The target is a TonB C-terminal domain-containing protein from Mesorhizobium.

Target sequence: MRAVVVLGLIICAGTARASELEVLLSEKIGGCLVIPVDIATPFKVTFEVTLDKADKAQTVAVVAYEPLSESMAKAAPILAHGVKRCWPQGIKTNPVRFTFSMDE

Starting antibody Fv: VH: QVQLQQSGAELVKPGASVKLSCKASGYTFTEYYMYWVKQRPGQGLEWIGEIRPSKGKTNFNEKFKSKATLTVDKSSSTAYMQLSSLTSEDSAVYYCTRLLHSSYWGQGTLVTVSA VL: DIQMTQSPASLSVSVGETVTITCRASENLNNGLAWYQQKQGKSPQLLVYAADLLNDGVPSRFSGSGSGTQYSLKINSLQSEDFGSYYCQHYRGRPITFGGGTKLEIK

Predicted starting complex, target first:
Amino acid sequence: MRAVVVLGLIICAGTARASELEVLLSEKIGGCLVIPVDIATPFKVTFEVTLDKADKAQTVAVVAYEPLSESMAKAAPILAHGVKRCWPQGIKTNPVRFTFSMDE
Amino acid sequence: QVQLQQSGAELVKPGASVKLSCKASGYTFTEYYMYWVKQRPGQGLEWIGEIRPSKGKTNFNEKFKSKATLTVDKSSSTAYMQLSSLTSEDSAVYYCTRLLHSSYWGQGTLVTVSA
Amino acid sequence: DIQMTQSPASLSVSVGETVTITCRASENLNNGLAWYQQKQGKSPQLLVYAADLLNDGVPSRFSGSGSGTQYSLKINSLQSEDFGSYYCQHYRGRPITFGGGTKLEIK
């Protein structure tokens, strides 16, 4: 049972910023987000997070999820609510698109 | 629309085994874990364990690991729990449930263990 | 295992009153907490999940709050149909544990 955070395609001049952001999100979201135990693994959900003027998460949209099932359709918005609650301080990138995944 | 229909009450002797059933309808059985919960009279709720119907994978509360066996029959969308070596401590209502955000509960099955 | 301490164990209150039930966990739940209502002779039913999200169809007089290790369920303007038992339940990880319950009796 392992949580993995993978950033979507972030267009950056170099790779260092994407790598630093992936590490931060893996640590903060992976350590904070609670996965309801009734969600079957494996799964993936892709989120897009927009920030307000104070750099707090303003919206967390569900872009995609796998598997395409009724249970994941219901679970993904709940996970988005958790991502918003768990959003770390200090991120300036706006928007951020990333995939959260859980293995068996 | 979603229903979890549990088998009827059981009156059994100490040392026996009993197999409880939970028939699911109104949803795709293999998409959701099935949970089993124990409630002794006048007492709280205890999680027994869970089974993933698609693969038969189980997780148990350590307290119940040697007491309960969980299985499914995918063709009939039915989950089963067998309780072995029954004692008076096993007298309780047992629920099958989809917990949390997709919450639906069976009506419960009363098991009475009487010498 | 995460220990869940729920209080009070019972309350006797009148219709129209406001009730608060608390649940304390032995470690941080990160809002992985649900509340259930169980009326006499019935199965439990979900009221709140994720600490503060109301389940569909639950009256707005119910609300959840809290974070970390301490969580509450509040019932404003209690109605006669609200009597029964209430349980918190964490889902931070396995094993799942429930609070000991609160029996709410209408006076």

Every structure and binding effect described here is computed, and none has been measured.

## Step 1: CDR-H1

The first mutations are H:E31D and H:Y33F (H: and L: mark the antibody's heavy and light chains, target residues have no prefix, and each chain is numbered sequentially). H:E31 lies against S69 and hydrogen-bonds to the backbone of E70 and S71, close to the like charge of E70. H:Y33 rests on A40.

The pair is predicted to be neutral, so the starting design remains the running best. The shorter aspartate keeps only a backbone hydrogen bond to S71, while the phenylalanine touches D38 as well as A40.

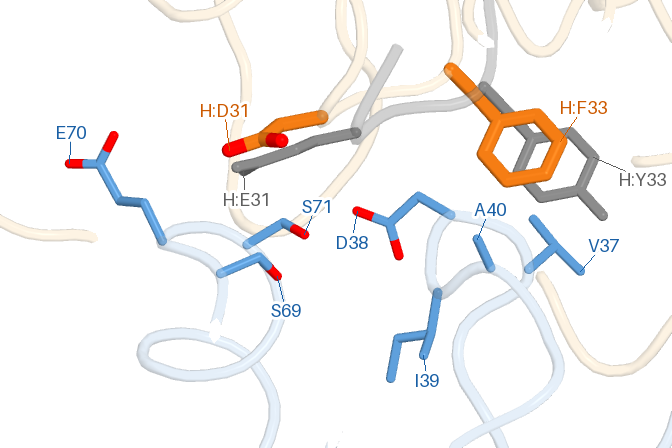
H:E31D and H:Y33F near target D38, A40 and S69 to S71, with old side chains gray, new ones orange and target residues blue. Each close-up shows one of several predicted models, with close polar atoms joined by dashes; some don't hold up in repeat predictions, and the text doesn't count them.

## Step 2: CDR-H1 and CDR-L1

H:Y32F and H:Y33F remove the hydroxyls from rings touching S71 and A40, and L:N31F replaces an amide lying against R85.

The variant is superior by the score and becomes the running best. H:F32 covers E70 and S71, H:F33 covers D38 and A40, and L:F31 meets R85. An aromatic face suits arginine, and H:Y33F was part of a neutral pair, so the other two mutations are the likelier contributors.

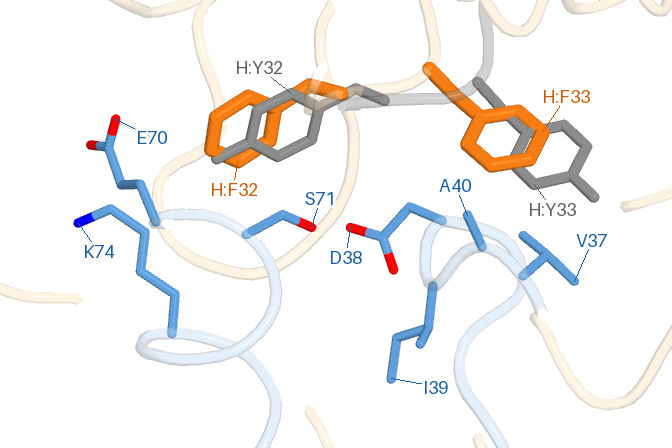
H:Y32F and H:Y33F beside target D38, A40, E70 and S71.

## Step 3: Light-chain contacts

L:Y49T and L:L53T shorten side chains that touch the helical residues I78 and H81. L:R92Y alters a contact with V34.

The prediction is deleterious. L:Y92 still meets V34, but L:T49 loses I78 and L:T53 only grazes H81. Threonine is probably too short to cover this helix.

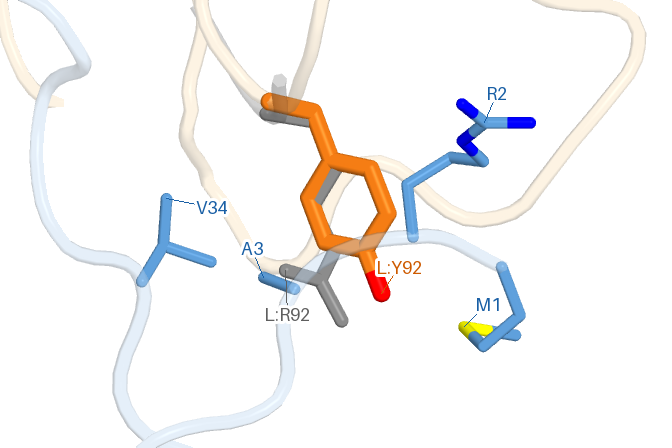
L:R92Y near target V34.

## Step 4: Both chains

H:E31R and H:F32L change the residues facing S69 to S71. L:G32L and L:I96W add bulk at a glycine that skims V34 and an isoleucine that contacts V37.

This design is far inferior by the score. It has no reliable docked arrangement, so contacts cannot tell us which mutation is responsible.

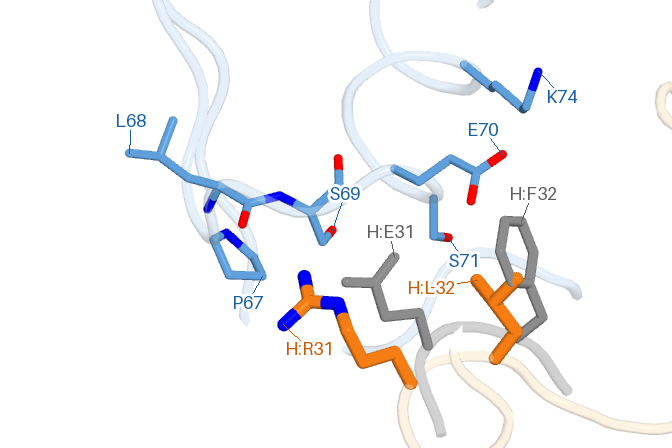
H:E31R and H:F32L near target S69 to S71 and K74, with the variant superimposed on the earlier pose.

## Step 5: CDR-H1 and CDR-H3

H:F32L replaces the ring on E70 and S71, and H:R98K changes a residue at the fringe of K74.

Together they are predicted to be strongly deleterious. Leucine retains only S71, lysine makes no lasting contact, and H:F33 loses D38. A flat ring may cover the start of this helix better than a branched chain, though the arginine could also support the loop.

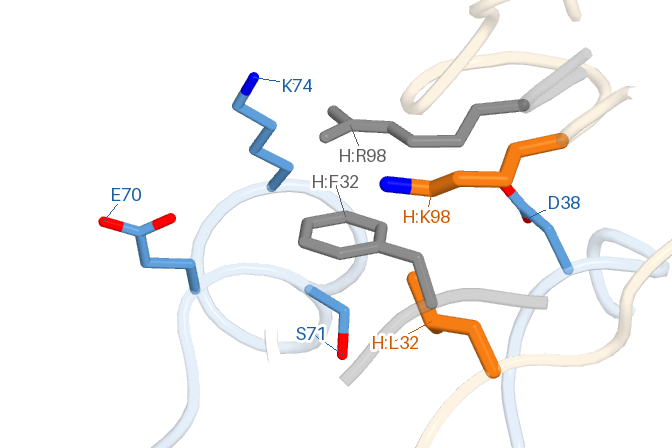
H:F32L and H:R98K near target E70, S71 and K74.

## Step 6: Heavy loops and CDR-L3

H:E31D, beside S69 and E70, comes with H:R52D, at an arginine that hydrogen-bonds to the T41 backbone and pairs with E104. L:Y91F alters the ring on V34, P36 and V37, and L:G93T adds a side chain near V37.

The result is inferior by the score. H:D31 keeps its contacts and L:F91 forms a backbone hydrogen bond with V37, but H:D52 loses both partners and H:Y35 loses its bonds to V37 and D38. Reversing the charge near acidic E104 is a plausible cost.

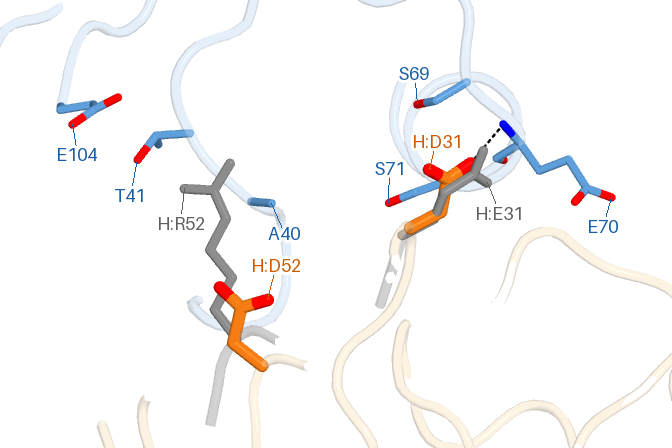
H:E31D and H:R52D with target T41, S69 to S71 and E104.

## Step 7: CDR-H3 and CDR-L1

H:S102D and L:G32V change two small residues that only brush the target, at K74 and V34 respectively.

The pair is predicted to be beneficial and is carried into the running best. H:D102 forms a salt bridge with K74, and L:V32 nestles against V34 and P36. Elsewhere H:T28 gains hydrogen bonds to E70, while H:Y35 loses its own to the V37 and D38 backbone. Both mutations fit their surroundings, an acid by a lysine and a nonpolar group by a nonpolar loop, and either could account for the gain.

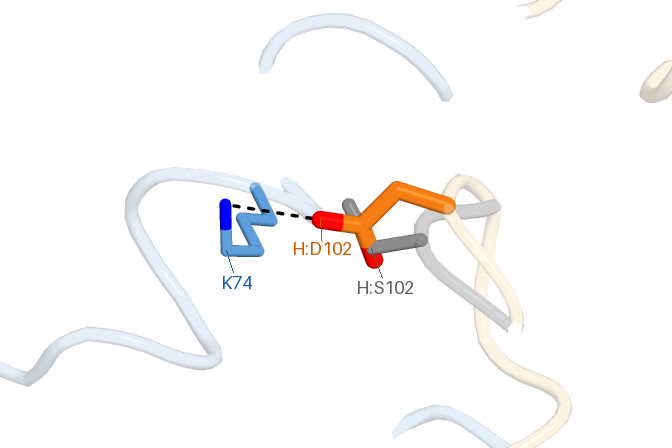
H:S102D beside target K74.

## Step 8: CDR-H1 and the second loops

H:E31R and H:F32R put arginines at positions contacting S69 to S71 and K74. H:R52Y replaces the partner of the T41 backbone, and L:L53F enlarges the residue on H81.

By the score this is far inferior, and no dependable pose emerges. Added positive charge near K74 might be unfavorable, but there are no contacts to test that idea.

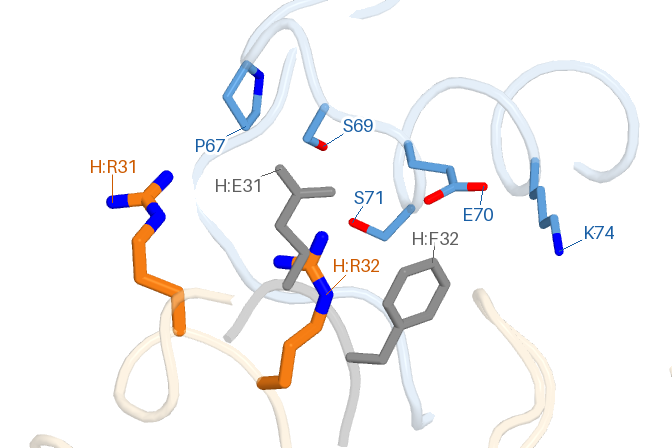
H:E31R and H:F32R near target S69 to S71 and K74.

## Step 9: CDR-H1 and CDR-L2

H:F33Y restores the hydroxyl to the ring on D38 and A40. L:A50H enlarges a residue with a backbone hydrogen bond to R85.

The predicted effect is neutral, and the running best stands. H:Y33 touches the same residues, consistent with the hydroxyl mattering little. L:H50 reaches I78 and hydrogen-bonds to H81 and R85, yet these extra contacts bring no evident gain.

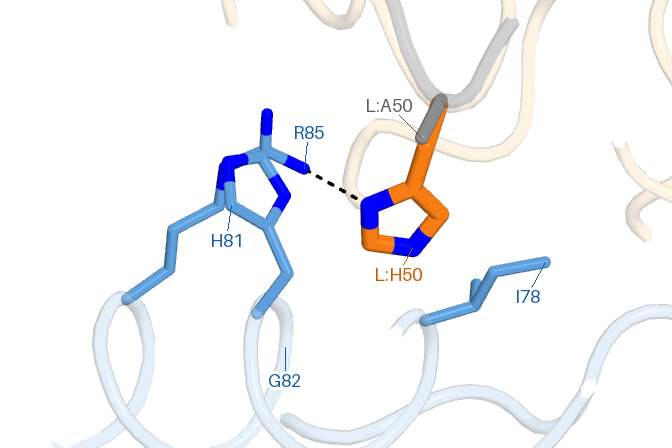
L:A50H among target I78, H81 and R85.

## Step 10: Three loops

H:T28S changes a hydrogen-bond partner of E70, and H:F32H the ring on E70, S71 and K74. H:L100F alters a contact with D38, and L:N30S a residue that touches V34 and bonds to the C32 backbone.

The combination is predicted to be strongly deleterious. H:F100 touches V37 and D38, but L:S30 loses the bond to C32. H:S28 disengages, H:H32 keeps only S71, and H:E31 loses contacts with S69 and E70. The loosening of CDR-H1 is a likely cause.

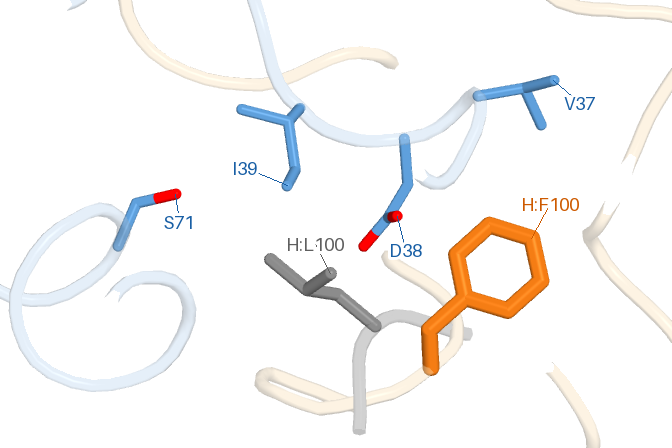
H:L100F near target V37 and D38.

## Step 11: Around two salt bridges

H:D102Y replaces the acid paired with K74, L:D52E lengthens the one engaging H81 and R85, and L:G93S sits at the edge of V37.

This variant is inferior by the score. L:E52 preserves its interactions and L:S93 stays marginal. H:Y102 contacts D38, K74 and the S71 backbone but cannot form a salt bridge, and H:T28 loses its bonds to E70. The new contacts apparently do not repay those losses.

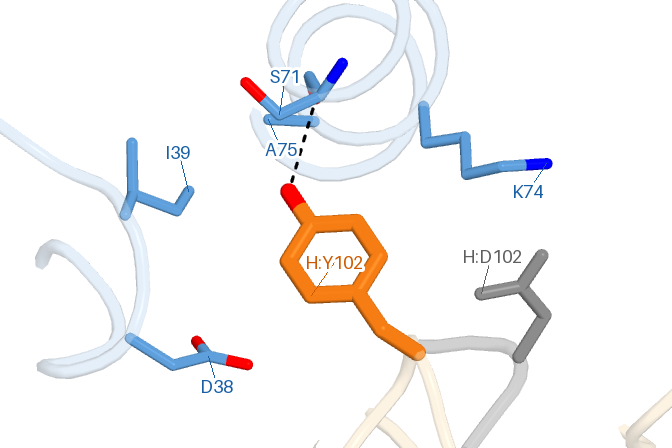
H:D102Y with target D38, S71 and K74.

## Step 12: CDR-H3 and CDR-L3

H:L100D changes the leucine on D38, and H:H101G removes a side chain touching K74 and I78. L:Y91F and L:R92Y alter residues against P36 and V34.

The set is predicted to be deleterious. The light-chain rings keep their contacts, with L:F91 extending over V37 and D38, but H:D100 and H:G101 hardly reach the target. Stripping both side chains of their packing, while placing an acid near D38, may be too costly.

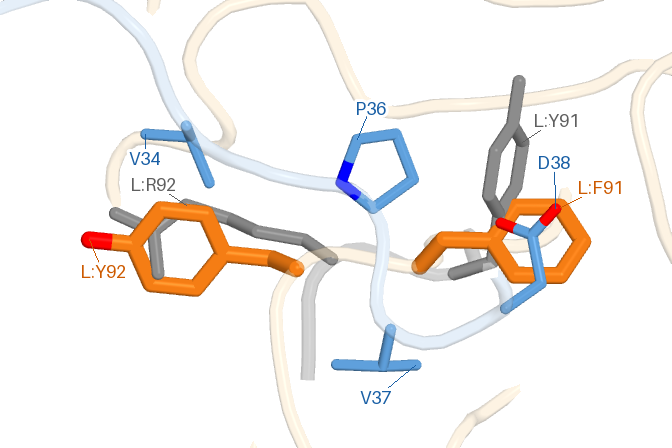
L:Y91F and L:R92Y along target V34 and P36 to D38.

## Step 13: CDR-L1 and CDR-L3

L:V32R introduces a charge against V34 and P36. L:G93W, L:R94Y and L:I96V surround V37, which the glycine skims, the arginine touches and hydrogen-bonds through the backbone, and the isoleucine presses against.

The design is far inferior by the score. The pose shifts: L:R32 loses P36, L:Y94 and L:V96 lose the target, and L:W93 meets R2 and A3 instead. Losing the fit around this nonpolar loop probably explains the drop.

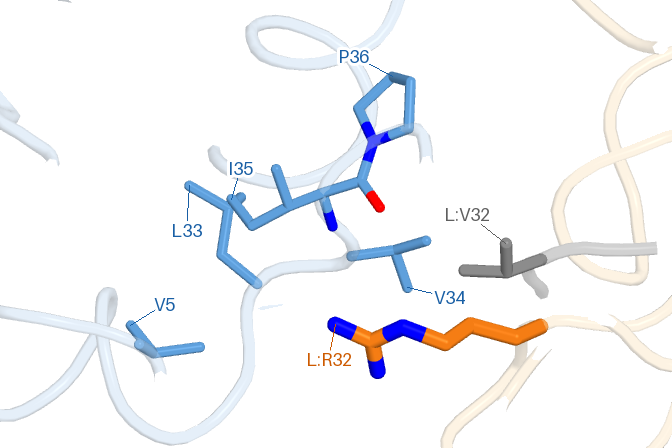
L:V32R near target V34 and P36.

## Step 14: CDR-H3 and the light framework

H:L99E places an acid at a position just reaching D38, and L:Y49W enlarges the ring on I78.

These are predicted to be strongly deleterious. L:W49 still touches I78. H:E99 hydrogen-bonds to S71 but lies near the like charge of D38, and neighboring CDR-H3 residues lose contacts with D38 and K74. Repulsion is a reasonable suspect, although the tryptophan may contribute.

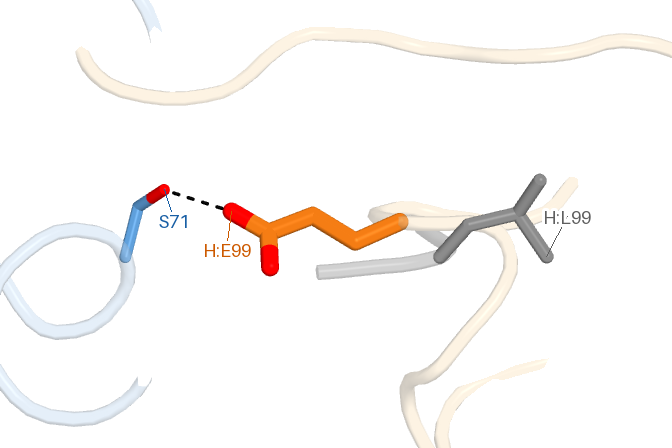
H:L99E near target S71, with the previous binder superimposed on the new pose.

## Step 15: CDR-H1 and CDR-H3

H:T28I removes the hydroxyl from a residue hydrogen-bonded to E70, and H:D102E lengthens the partner of K74.

The pair is inferior by the score. The salt bridge survives, but H:I28 only grazes E70 and H:H101 loses its bond to the K74 backbone. The lost hydrogen bonds seem the likeliest explanation.

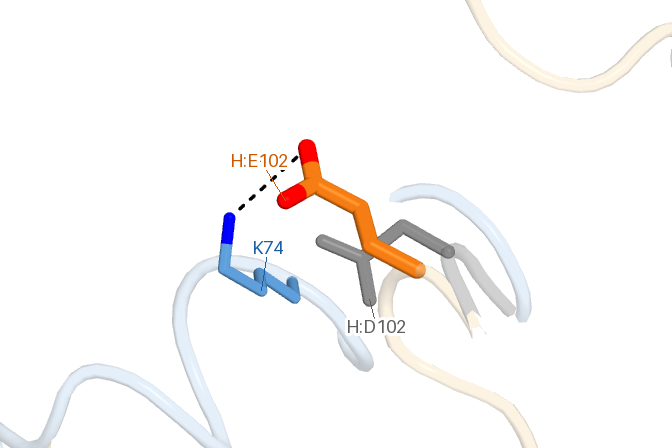
H:D102E beside target K74.

## Step 16: Four loops

H:S54A changes a residue with no stable target contact, and H:H101L one touching K74 and I78. L:N30I replaces the amide by C32 and V34, and L:Y91F alters the ring on P36.

The outcome is predicted to be deleterious. H:A54 remains out of contact and L:F91 adds D38. H:L101 keeps only I78 and L:I30 only V34, so both give up hydrogen bonds to the target backbone. These contacts do not single out a cause.

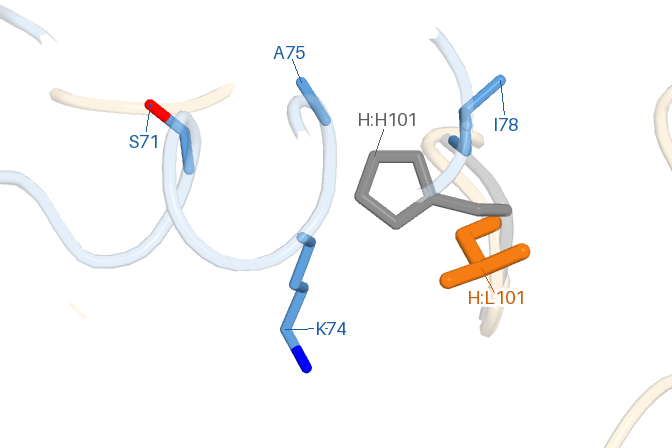
H:H101L near target K74 and I78.

## Step 17: Heavy loops and CDR-L2

H:T28S and H:F32L change two partners of E70, and H:L100F the leucine on D38. L:A51R adds a positive charge at the margin of R85.

The variant is far inferior by the score, with no trustworthy pose. Repulsion from R85 is possible, and every design that replaces H:F32 has fared much worse, though that position never changes alone.

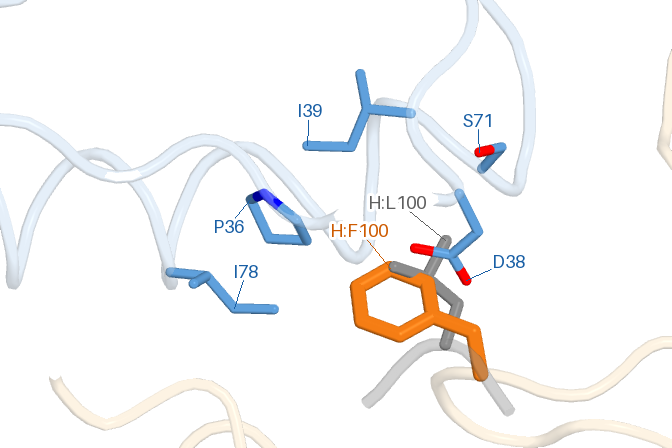
H:L100F near target P36, D38 and I39.

## Step 18: All heavy loops and CDR-L3

H:E31D shortens the acid by S69 to S71, and H:P53V changes a residue outside the contact surface. H:H101G removes the side chain on K74 and I78, and L:Y91F alters the ring on P36.

The combination is predicted to be beneficial and becomes the running best. H:D31 keeps the hydrogen bonds, L:F91 adds D38, and H:V53 stays off the target. H:G101 makes little contact, but H:R98 now lies against K74, and H:L100 spans D38, S71, K74 and A75. Glycine may let the loop settle when the leucine is present, as it was not in step 12. Still, three of these mutations also appeared in inferior designs, and the contacts show no role for H:V53, so the credit cannot be assigned.

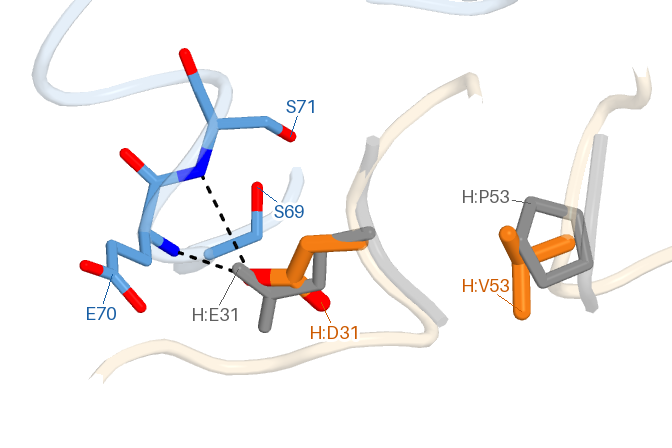
H:E31D and H:P53V, with target S69 to S71.

## What the predictions favor

The best design comes from step 18 and is far superior to the start by the score, with a confidently predicted interface. It carries H:E31D, H:Y32F, H:Y33F, H:P53V, H:H101G, H:S102D, L:N31F, L:G32V and L:Y91F.

Final design: VH: QVQLQQSGAELVKPGASVKLSCKASGYTFTDFFMYWVKQRPGQGLEWIGEIRVSKGKTNFNEKFKSKATLTVDKSSSTAYMQLSSLTSEDSAVYYCTRLLGDSYWGQGTLVTVSA VL: DIQMTQSPASLSVSVGETVTITCRASENLNFVLAWYQQKQGKSPQLLVYAADLLNDGVPSRFSGSGSGTQYSLKINSLQSEDFGSYYCQHFRGRPITFGGGTKLEIK

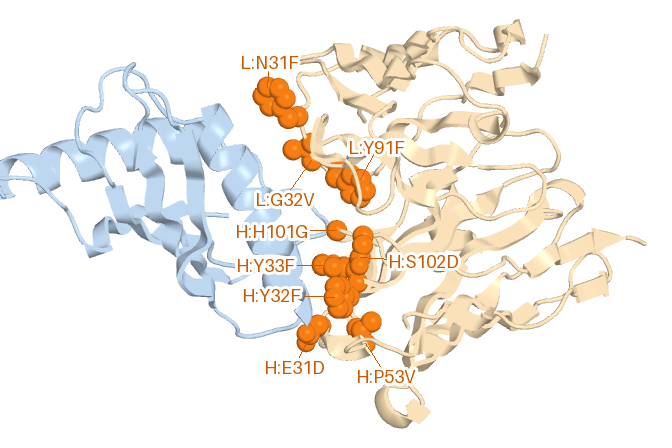
The final complex, with the target pale blue, the binder pale orange and side chains that differ from the start as orange spheres.

Along the target loop from V34 to A40, the predictions favor nonpolar cover from L:V32, L:F91, L:I96, H:L100 and an aromatic ring at H:33, with L:R94 bonding to the V37 backbone. Around S69 to K74, they favor threonine at H:28, an acid at H:31, phenylalanine at H:32 and aspartate at H:102. From I78 to R85, they favor the substantial side chains of L:Y49, L:L53 and L:F31, with an acid at L:52. H:R52 and H:K55 provide basic partners for the T41 backbone and E104.

The changes to avoid, inferred from mutations tested in groups, are replacing H:F32, putting acids near D38 or E104, shortening the residues on I78 and H81, and disturbing the fit around V37.